Q: What surface of the target does the binder cover?

A: The target is an antibiotic biosynthesis monooxygenase family protein from Aquabacterium sp. The binder, a nanobody, covers a helical stretch and the neighbouring loop and strands. All structures and outcomes here are computed predictions, not measurements.

Q: Here are the starting sequences, each numbered sequentially rather than by an antibody scheme.

Target: MHITRINRFFAKPHLAEDLHEFLNSVLPTLRKAPGCQSAQLLRGKDDPHEFVLIEQWDSVAAHKSGAQIIPPDQFDVVLPMLAKPPTGSYYVAG

Binder: EVQLVESGGGLVQAGGSLRLSCVASGIPLTELFLAWYRQPPGNERDWVATIVGDRKKAADSVKGRFTVSRDNAKNTLYLQMNSLEPEDTATYYCWDYLDDIWGQGTLVTVSS

The two are predicted to dock like this:
Amino acid sequence: MHITRINRFFAKPHLAEDLHEFLNSVLPTLRKAPGCQSAQLLRGKDDPHEFVLIEQWDSVAAHKSGAQIIPPDQFDVVLPMLAKPPTGSYYVAG
Amino acid sequence: EVQLVESGGGLVQAGGSLRLSCVASGIPLTELFLAWYRQPPGNERDWVATIVGDRKKAADSVKGRFTVSRDNAKNTLYLQMNSLEPEDTATYYCWDYLDDIWGQGTLVTVSS
């Protein structure tokens, strides 16, 4: 049994590569978090400023207690890179 | 249940000051990761300021004029806004990163 978490990020103009580097840098830690089954970073085909992170977790509780894609101690580093607030939602198999 | 309630908005003349408050309930402020955002009329919500531990950071457009602070005993995040400009007119929101929760917003209107 698992839950899918989908996160969306939109970089400010000229900051797409900085955001890409940041998101890639947190993936290894995220993938090792207890209850994380997988994580895949996608970049917009038609908009290189858009990023999508698709994660599989044992449960919502595992996701909330596990590693966050925006680490709390890097919160003040990443938010300035974004053109708008990040979003995230939980999904079950359809 | 976590709730965020903003207050302190209003009409102010350019050059004036306001202090916004965001009161959190349902969880201690020290367990939240809060930021101030603002939404100018007809636009997306823009990041304004955040505090992480003792580090305070503000967007370039408000740096030196706006200061974020907190009072853990009152479970409240503050935004001190000085030298206000008409371009600062927006609905100001408090946002919790961990649960993706927004307050209702408080309107700030800066007249010239």

The starting binder is the incumbent, meaning the best so far, until a variant beats it. In it, L34 grazes target F75, K57 rests against target D76, and D99 forms a salt bridge with target K64. Is the interaction likely to be reinforced by L34->F/K57->L/D99->A?

A: No, it is predicted to be severely undermined. L57 still meets target D76, but F34 and A99 find no steady partner. Removing charges that complement the target is a plausible cause, though the replacements are not separated.

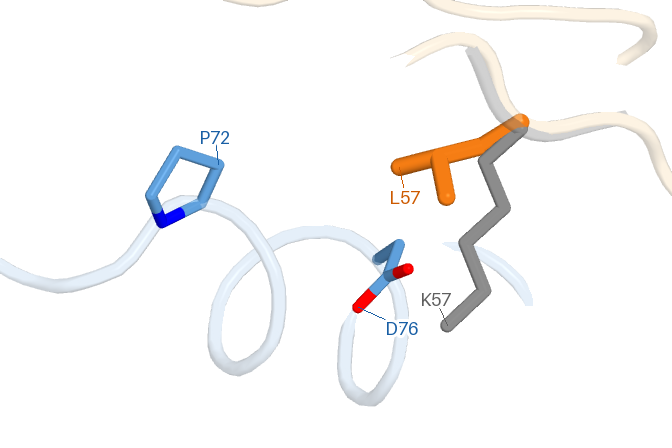
K57->L beside target P72 and D76, with the old side chain gray, the new one orange and target residues blue. Each close-up shows one of several predicted models, with close polar atoms joined by dashes; only those that persist from model to model count as bonds in the text.

Q: Binder F33 lies against target P72 and F75. Y97 touches target Q68, I70 and F75, hydrogen-bonding to the I70 backbone, and D99 pairs with target K64. Say whether F33->W/Y97->N/D99->L raises binding.

A: It doesn't; it lowers predicted binding. W33 meets target A67 instead, N97 makes a backbone hydrogen bond to target R5, and L99 has no lasting contact. Losing both the aromatic cover on F75 and the salt bridge probably outweighs the gains.

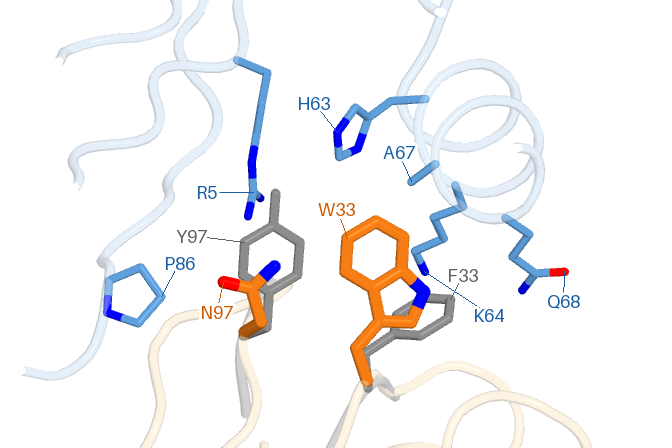
F33->W/Y97->N near target R5, K64, A67 and Q68.

Q: Binder F33, L34 and A35 in CDR1 all reach target F75, L34 only faintly, and F33 also meets P72. How does F33->L/L34->F/A35->I fare against the incumbent?

A: About equally, by prediction. L33 keeps target F75, I35 reaches target L79, and F34 holds nothing steadily. Hydrophobic contacts seem to be redistributed without net gain, so the incumbent stays.

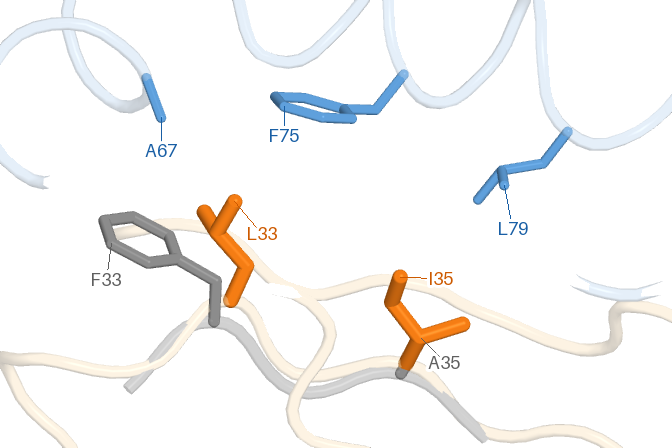
F33->L/A35->I with target A67, F75 and L79.

Q: In CDR3, Y97 spans target Q68, I70 and F75, L98 brushes Q68, and D100 skims P86, T87 and G88. Should I worry about Y97->L/L98->S/D100->V?

A: Yes, binding is predicted to worsen. L97 retains only target F75, S98 grazes R5, and V100 leans on T87. Binder A35, V52 and W95 also lose F75, so looser packing around that ring may contribute.

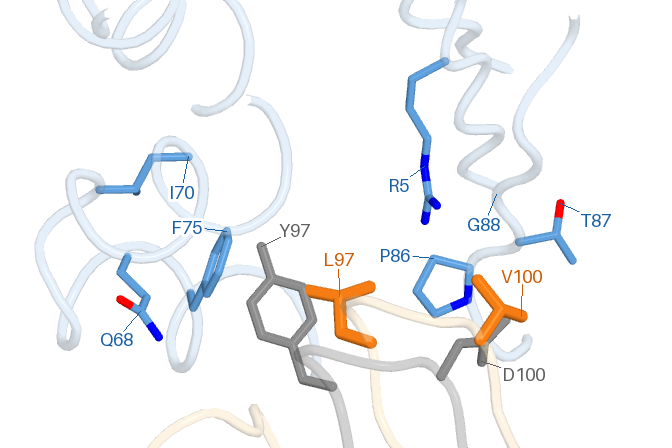
Y97->L/D100->V with target Q68, I70, F75 and T87.

Q: Binder W95 contacts target F75, L79 and P86, with L34 and Y97 also reaching F75. Claim: L34->F/W95->L/Y97->S is a better binder than the incumbent. Agree or disagree?

A: Disagree; it is modelled to bind worse. The pose shifts, F34 and L95 have no stable contacts, and S97 only skims target R5. Shrinking both CDR3 aromatics likely leaves the hydrophobic patch poorly covered.

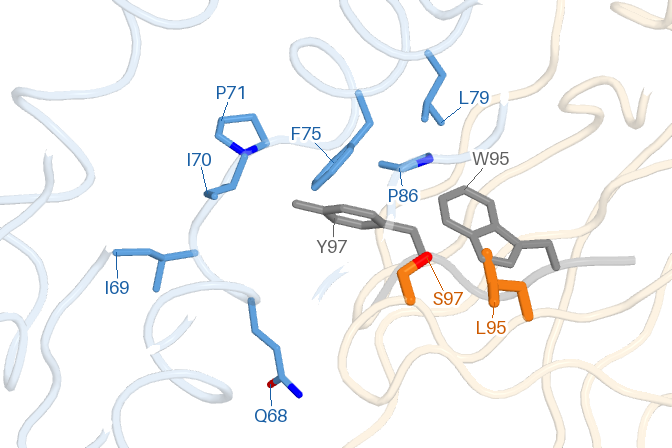
W95->L/Y97->S with target I70, F75, L79 and P86.

Q: Binder R55 in CDR2 forms a salt bridge with target D76 and a hydrogen bond to the D73 backbone, while F33 and W95 flank target F75. How does binding shift, if at all, with F33->W/R55->L/W95->I?

A: Predicted binding shifts sharply downward. The binder repositions, with W33 at target A67, L55 at P72 and I95 at P85. Binder K57 takes over the D76 salt bridge, but that apparently cannot offset so much withdrawal from F75.

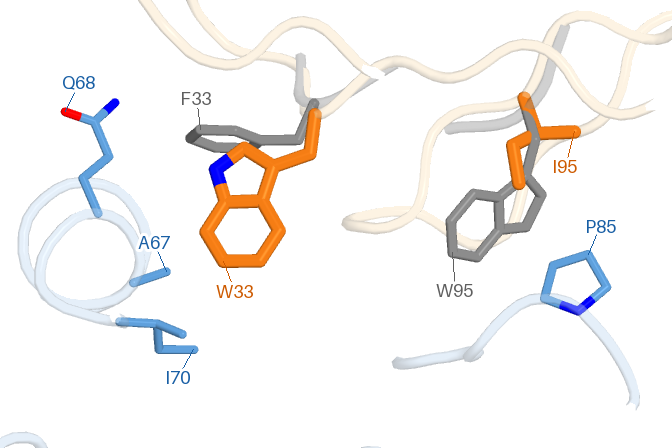
F33->W/W95->I with target A67, Q68, I70 and P85.

Q: Is the interaction likely to be reinforced by R55->H alone, replacing the arginine that bonds to target D73 and D76?

A: No, it is likely left as is. H55 sits against target P72, D73 and D76 and hydrogen-bonds to D76. That combination seems to substitute for the salt bridge, but the incumbent stands.

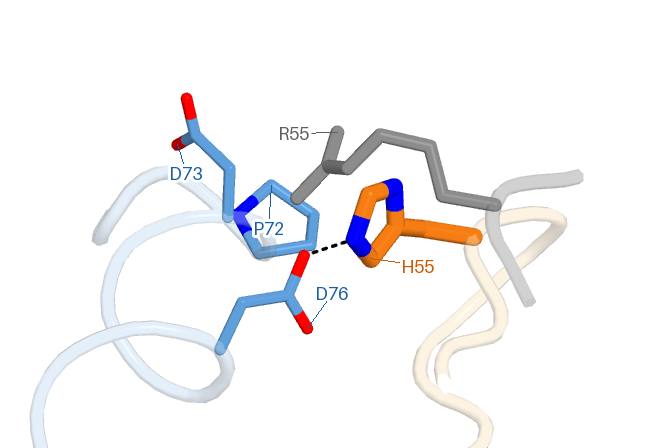
R55->H with target P72, D73 and D76.

Q: Binder A35 nestles against target F75. Say whether A35->E raises binding.

A: It doesn't; predicted binding falls steeply. No reliable pose emerges, so new contacts cannot be described. Burying a carboxylate beside target F75 and L79 is probably costly, whereas isoleucine was tolerated here in combination.

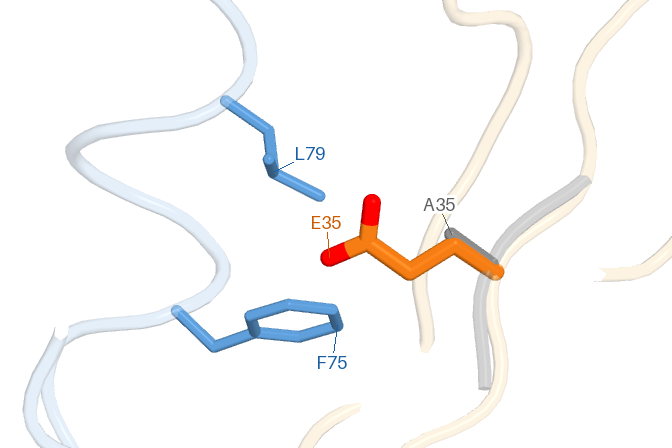
A35->E overlaid on the earlier pose, beside target F75 and L79.

Q: Binder F33 touches target P72 and F75. How does F33->I compare with the incumbent?

A: It fares better in the prediction and becomes the incumbent. I33 keeps target F75 and trades P72 for A67 and Q68. A compact, branched side chain may fit between these helical residues better than a ring does.

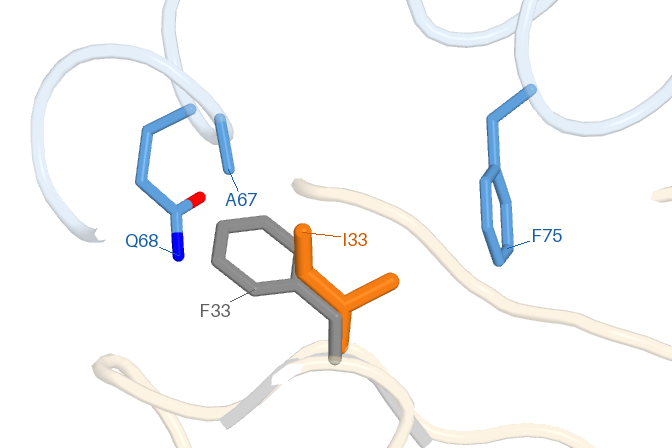
F33->I with target A67, Q68 and F75.

Q: Binder R55 now meets target P72 and D73 and pairs with D76. A58 has no steady contact, and Y97 touches target F75, with a backbone hydrogen bond to R5. Should I worry about R55->H/A58->V/Y97->M?

A: No, it should enhance predicted binding, and all these replacements join I33 in the incumbent. H55 hydrogen-bonds to target D76, M97 lies against F75, V58 makes no regular contact, and binder L98 gains target A67. Flexible methionine may help CDR3 settle, but its share is not isolated.

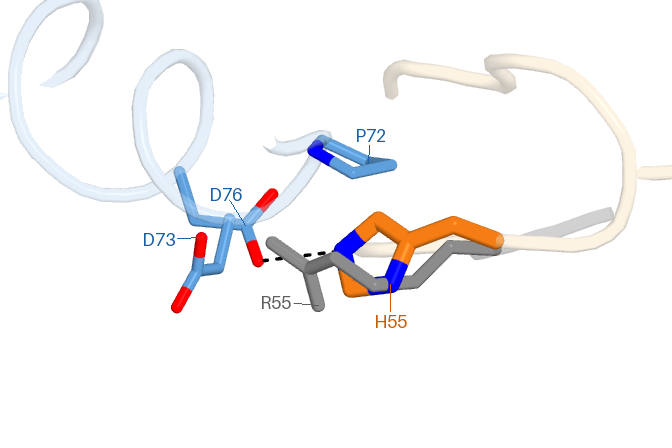
R55->H with target P72, D73 and D76.

Q: Binder D100 now hydrogen-bonds to the backbone of target G88. Claim: D100->N is a better binder than the incumbent. Agree or disagree?

A: Disagree; it is expected to bind worse. N100 loses that bond and rests against target T87, while binder M97 gains target L79. The side chains are similar in size, which suggests that the carboxylate suits this strand.

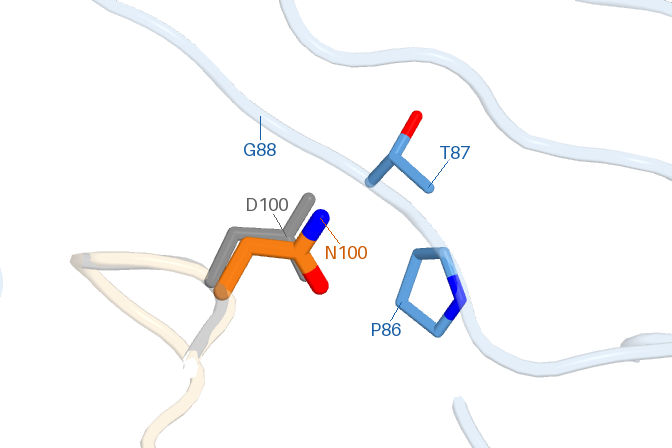
D100->N with target P86, T87 and G88.

Q: Binder V52 touches target P72 and F75, and H55 touches P72, D73 and D76. L98 meets target K64 and A67, with a backbone hydrogen bond to R5. How does binding shift with V52->T/H55->N/L98->Y?

A: Far downward, by prediction. T52 keeps only target P72, N55 keeps only the hydrogen bond to D76, and Y98 lies against A67 and Q68, losing R5 and K64. The loss is plausibly shared between CDR2 and CDR3.

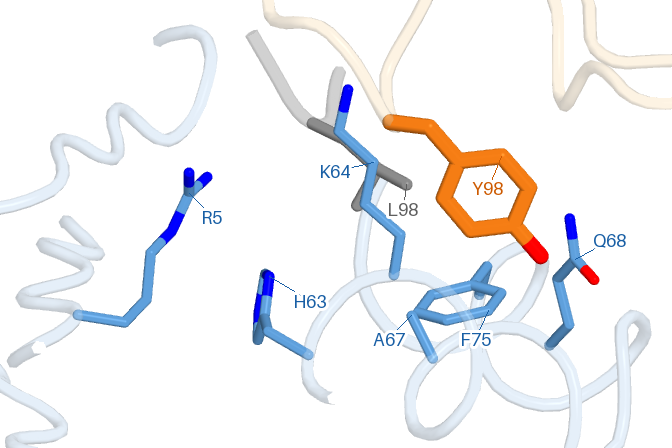
L98->Y with target R5, K64, A67 and Q68.

Q: Binder H55 lies against target P72, D73 and D76, hydrogen-bonding to D76. Is the interaction likely to be reinforced by H55->E?

A: No, it is likely to be badly undermined. E55 retains only target P72. Its negative charge presumably repels the aspartates that both arginine and histidine engage.

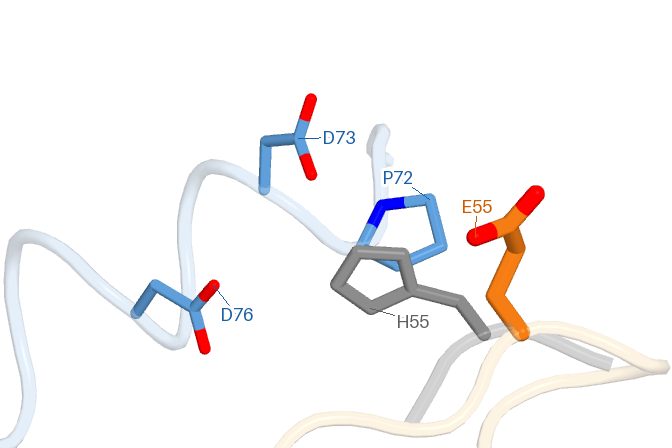
H55->E with target P72, D73 and D76.

Q: Binder H55 bonds to target D76, M97 touches F75, and D100 bonds to the G88 backbone. Say whether H55->R/M97->Y/D100->N raises binding.

A: It doesn't; it lowers computed binding. R55 forms a salt bridge with target D73, Y97 hydrogen-bonds to N7 and meets F75 and P86, and N100 only brushes T87. D100->N is unfavorable alone, so restoring the original arginine and tyrosine need not be the cause.

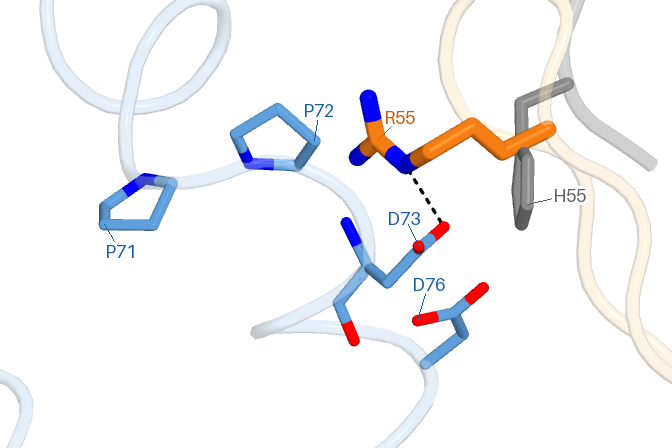
H55->R with target P72, D73 and D76.

Q: Binder E31 grazes target Q68, K56 has no steady partner, and W95 touches target P86. How does E31->A/K56->L/W95->F fare against the incumbent?

A: It is predicted to fare better, and all its replacements enter the incumbent. A31 makes a backbone hydrogen bond to target Q68, F95 skims P85 and P86, and L56 has no lasting contact. Binder T50 gains target F75 and M97 gains L79, although D100 loses its G88 bond. The smaller ring may let neighbours close in, but no single replacement can be credited.

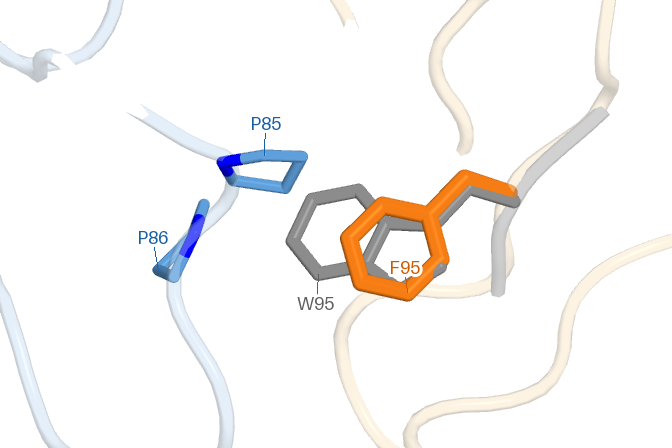
W95->F with target P85 and P86.

Q: Binder T30 and L32 lightly touch target Q68, and T50 now rests against F75. Should I worry about T30->S/L32->V/T50->W?

A: Yes, binding is predicted to worsen greatly. S30 and V32 still graze target Q68. W50 spreads over P72, F75, D76 and L79 and hydrogen-bonds to D76, but binder V52 and M97 lose F75. The large ring may crowd out its neighbours.

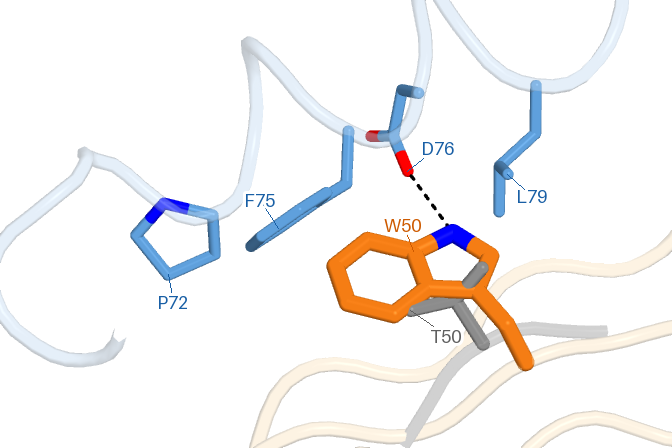
T50->W with target P72, F75, D76 and L79.

Q: Binder L32 brushes target Q68, T50 meets F75, and D100 now leans on T87. Claim: L32->F/T50->Y/D100->S is a better binder than the incumbent. Agree or disagree?

A: Disagree; it is modelled to bind far worse. F32 still grazes target Q68, Y50 touches F75 and L79 and hydrogen-bonds to P72 and D76, and S100 bonds to the G88 backbone. These contacts do not explain the drop. Bulk at 50 and the lost carboxylate at 100 are both suspects.

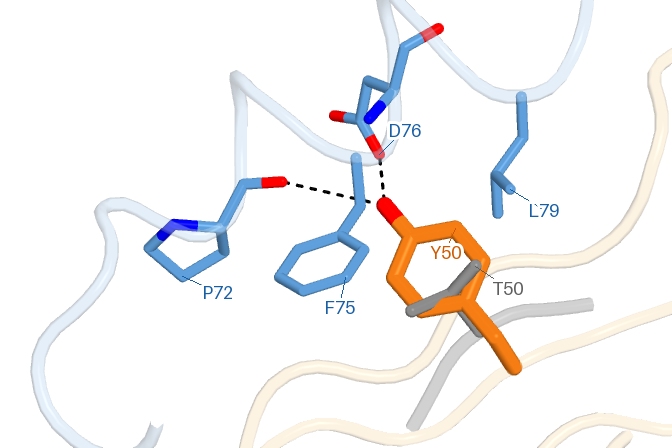
T50->Y with target P72, F75, D76 and L79.

Q: Binder V52 touches target P72 and F75, L98 engages R5, K64 and A67, and D100 meets T87. How does binding shift with V52->I/L98->G/D100->L?

A: It shifts steeply downward in the prediction. I52 keeps the same partners and L100 covers target P86, T87 and G88, but G98 only skims R5, H63 and A67. Glycine removes leucine's packing and may loosen CDR3, and again the carboxylate at 100 is gone.

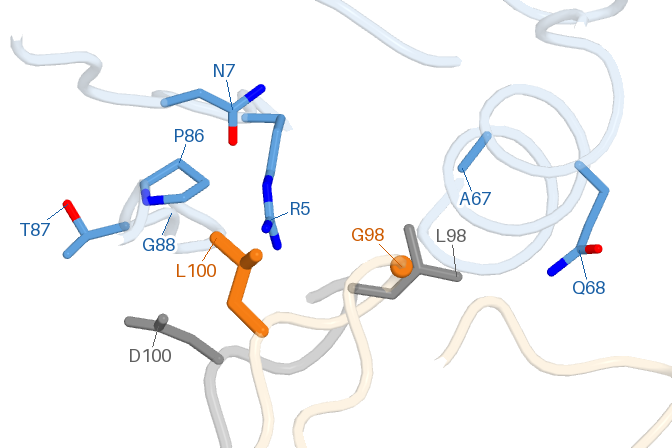
L98->G/D100->L with target R5, A67, P86, T87 and G88.

Q: Which design is best overall?

A: The one carrying E31->A/F33->I/R55->H/K56->L/A58->V/W95->F/Y97->M. It is predicted to bind far better than the start, with a confidently modelled interface.

Final binder: EVQLVESGGGLVQAGGSLRLSCVASGIPLTALILAWYRQPPGNERDWVATIVGDHLKVADSVKGRFTVSRDNAKNTLYLQMNSLEPEDTATYYCFDMLDDIWGQGTLVTVSS

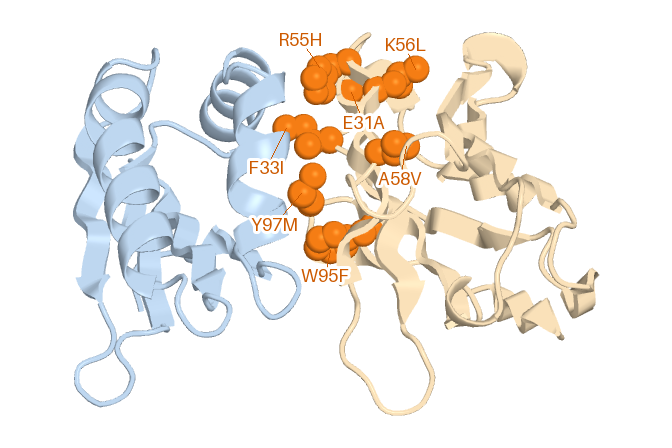
The whole final complex, with the target pale blue, the binder pale orange and side chains that differ from the start as orange spheres.

Q: What does this target want from a binder?

A: The predictions favor modestly sized, mostly nonpolar side chains around target F75 and L79, supplied by binder I33, T50, V52 and M97. Framework Y37, R45, W47 and W102 cover target L79, P80 and P85, though they are never varied.

Around that patch, the predictions favor histidine or arginine at binder 55, facing target D73 and D76, and aspartate at 100, beside target T87 and G88. With less direct evidence, they favor keeping K57 near target D76, D99 paired with K64, and L98 against K64 and A67. Backbone hydrogen bonds from binder 31 to target Q68, and from 97 and 98 to R5, complete the modelled interface.

The clearest things to avoid are glutamate at binder 35 or 55 and asparagine at 100. Large aromatics at 50, tryptophan at 33 and aliphatic residues at 95 also look unfavorable, although they appear only alongside other replacements.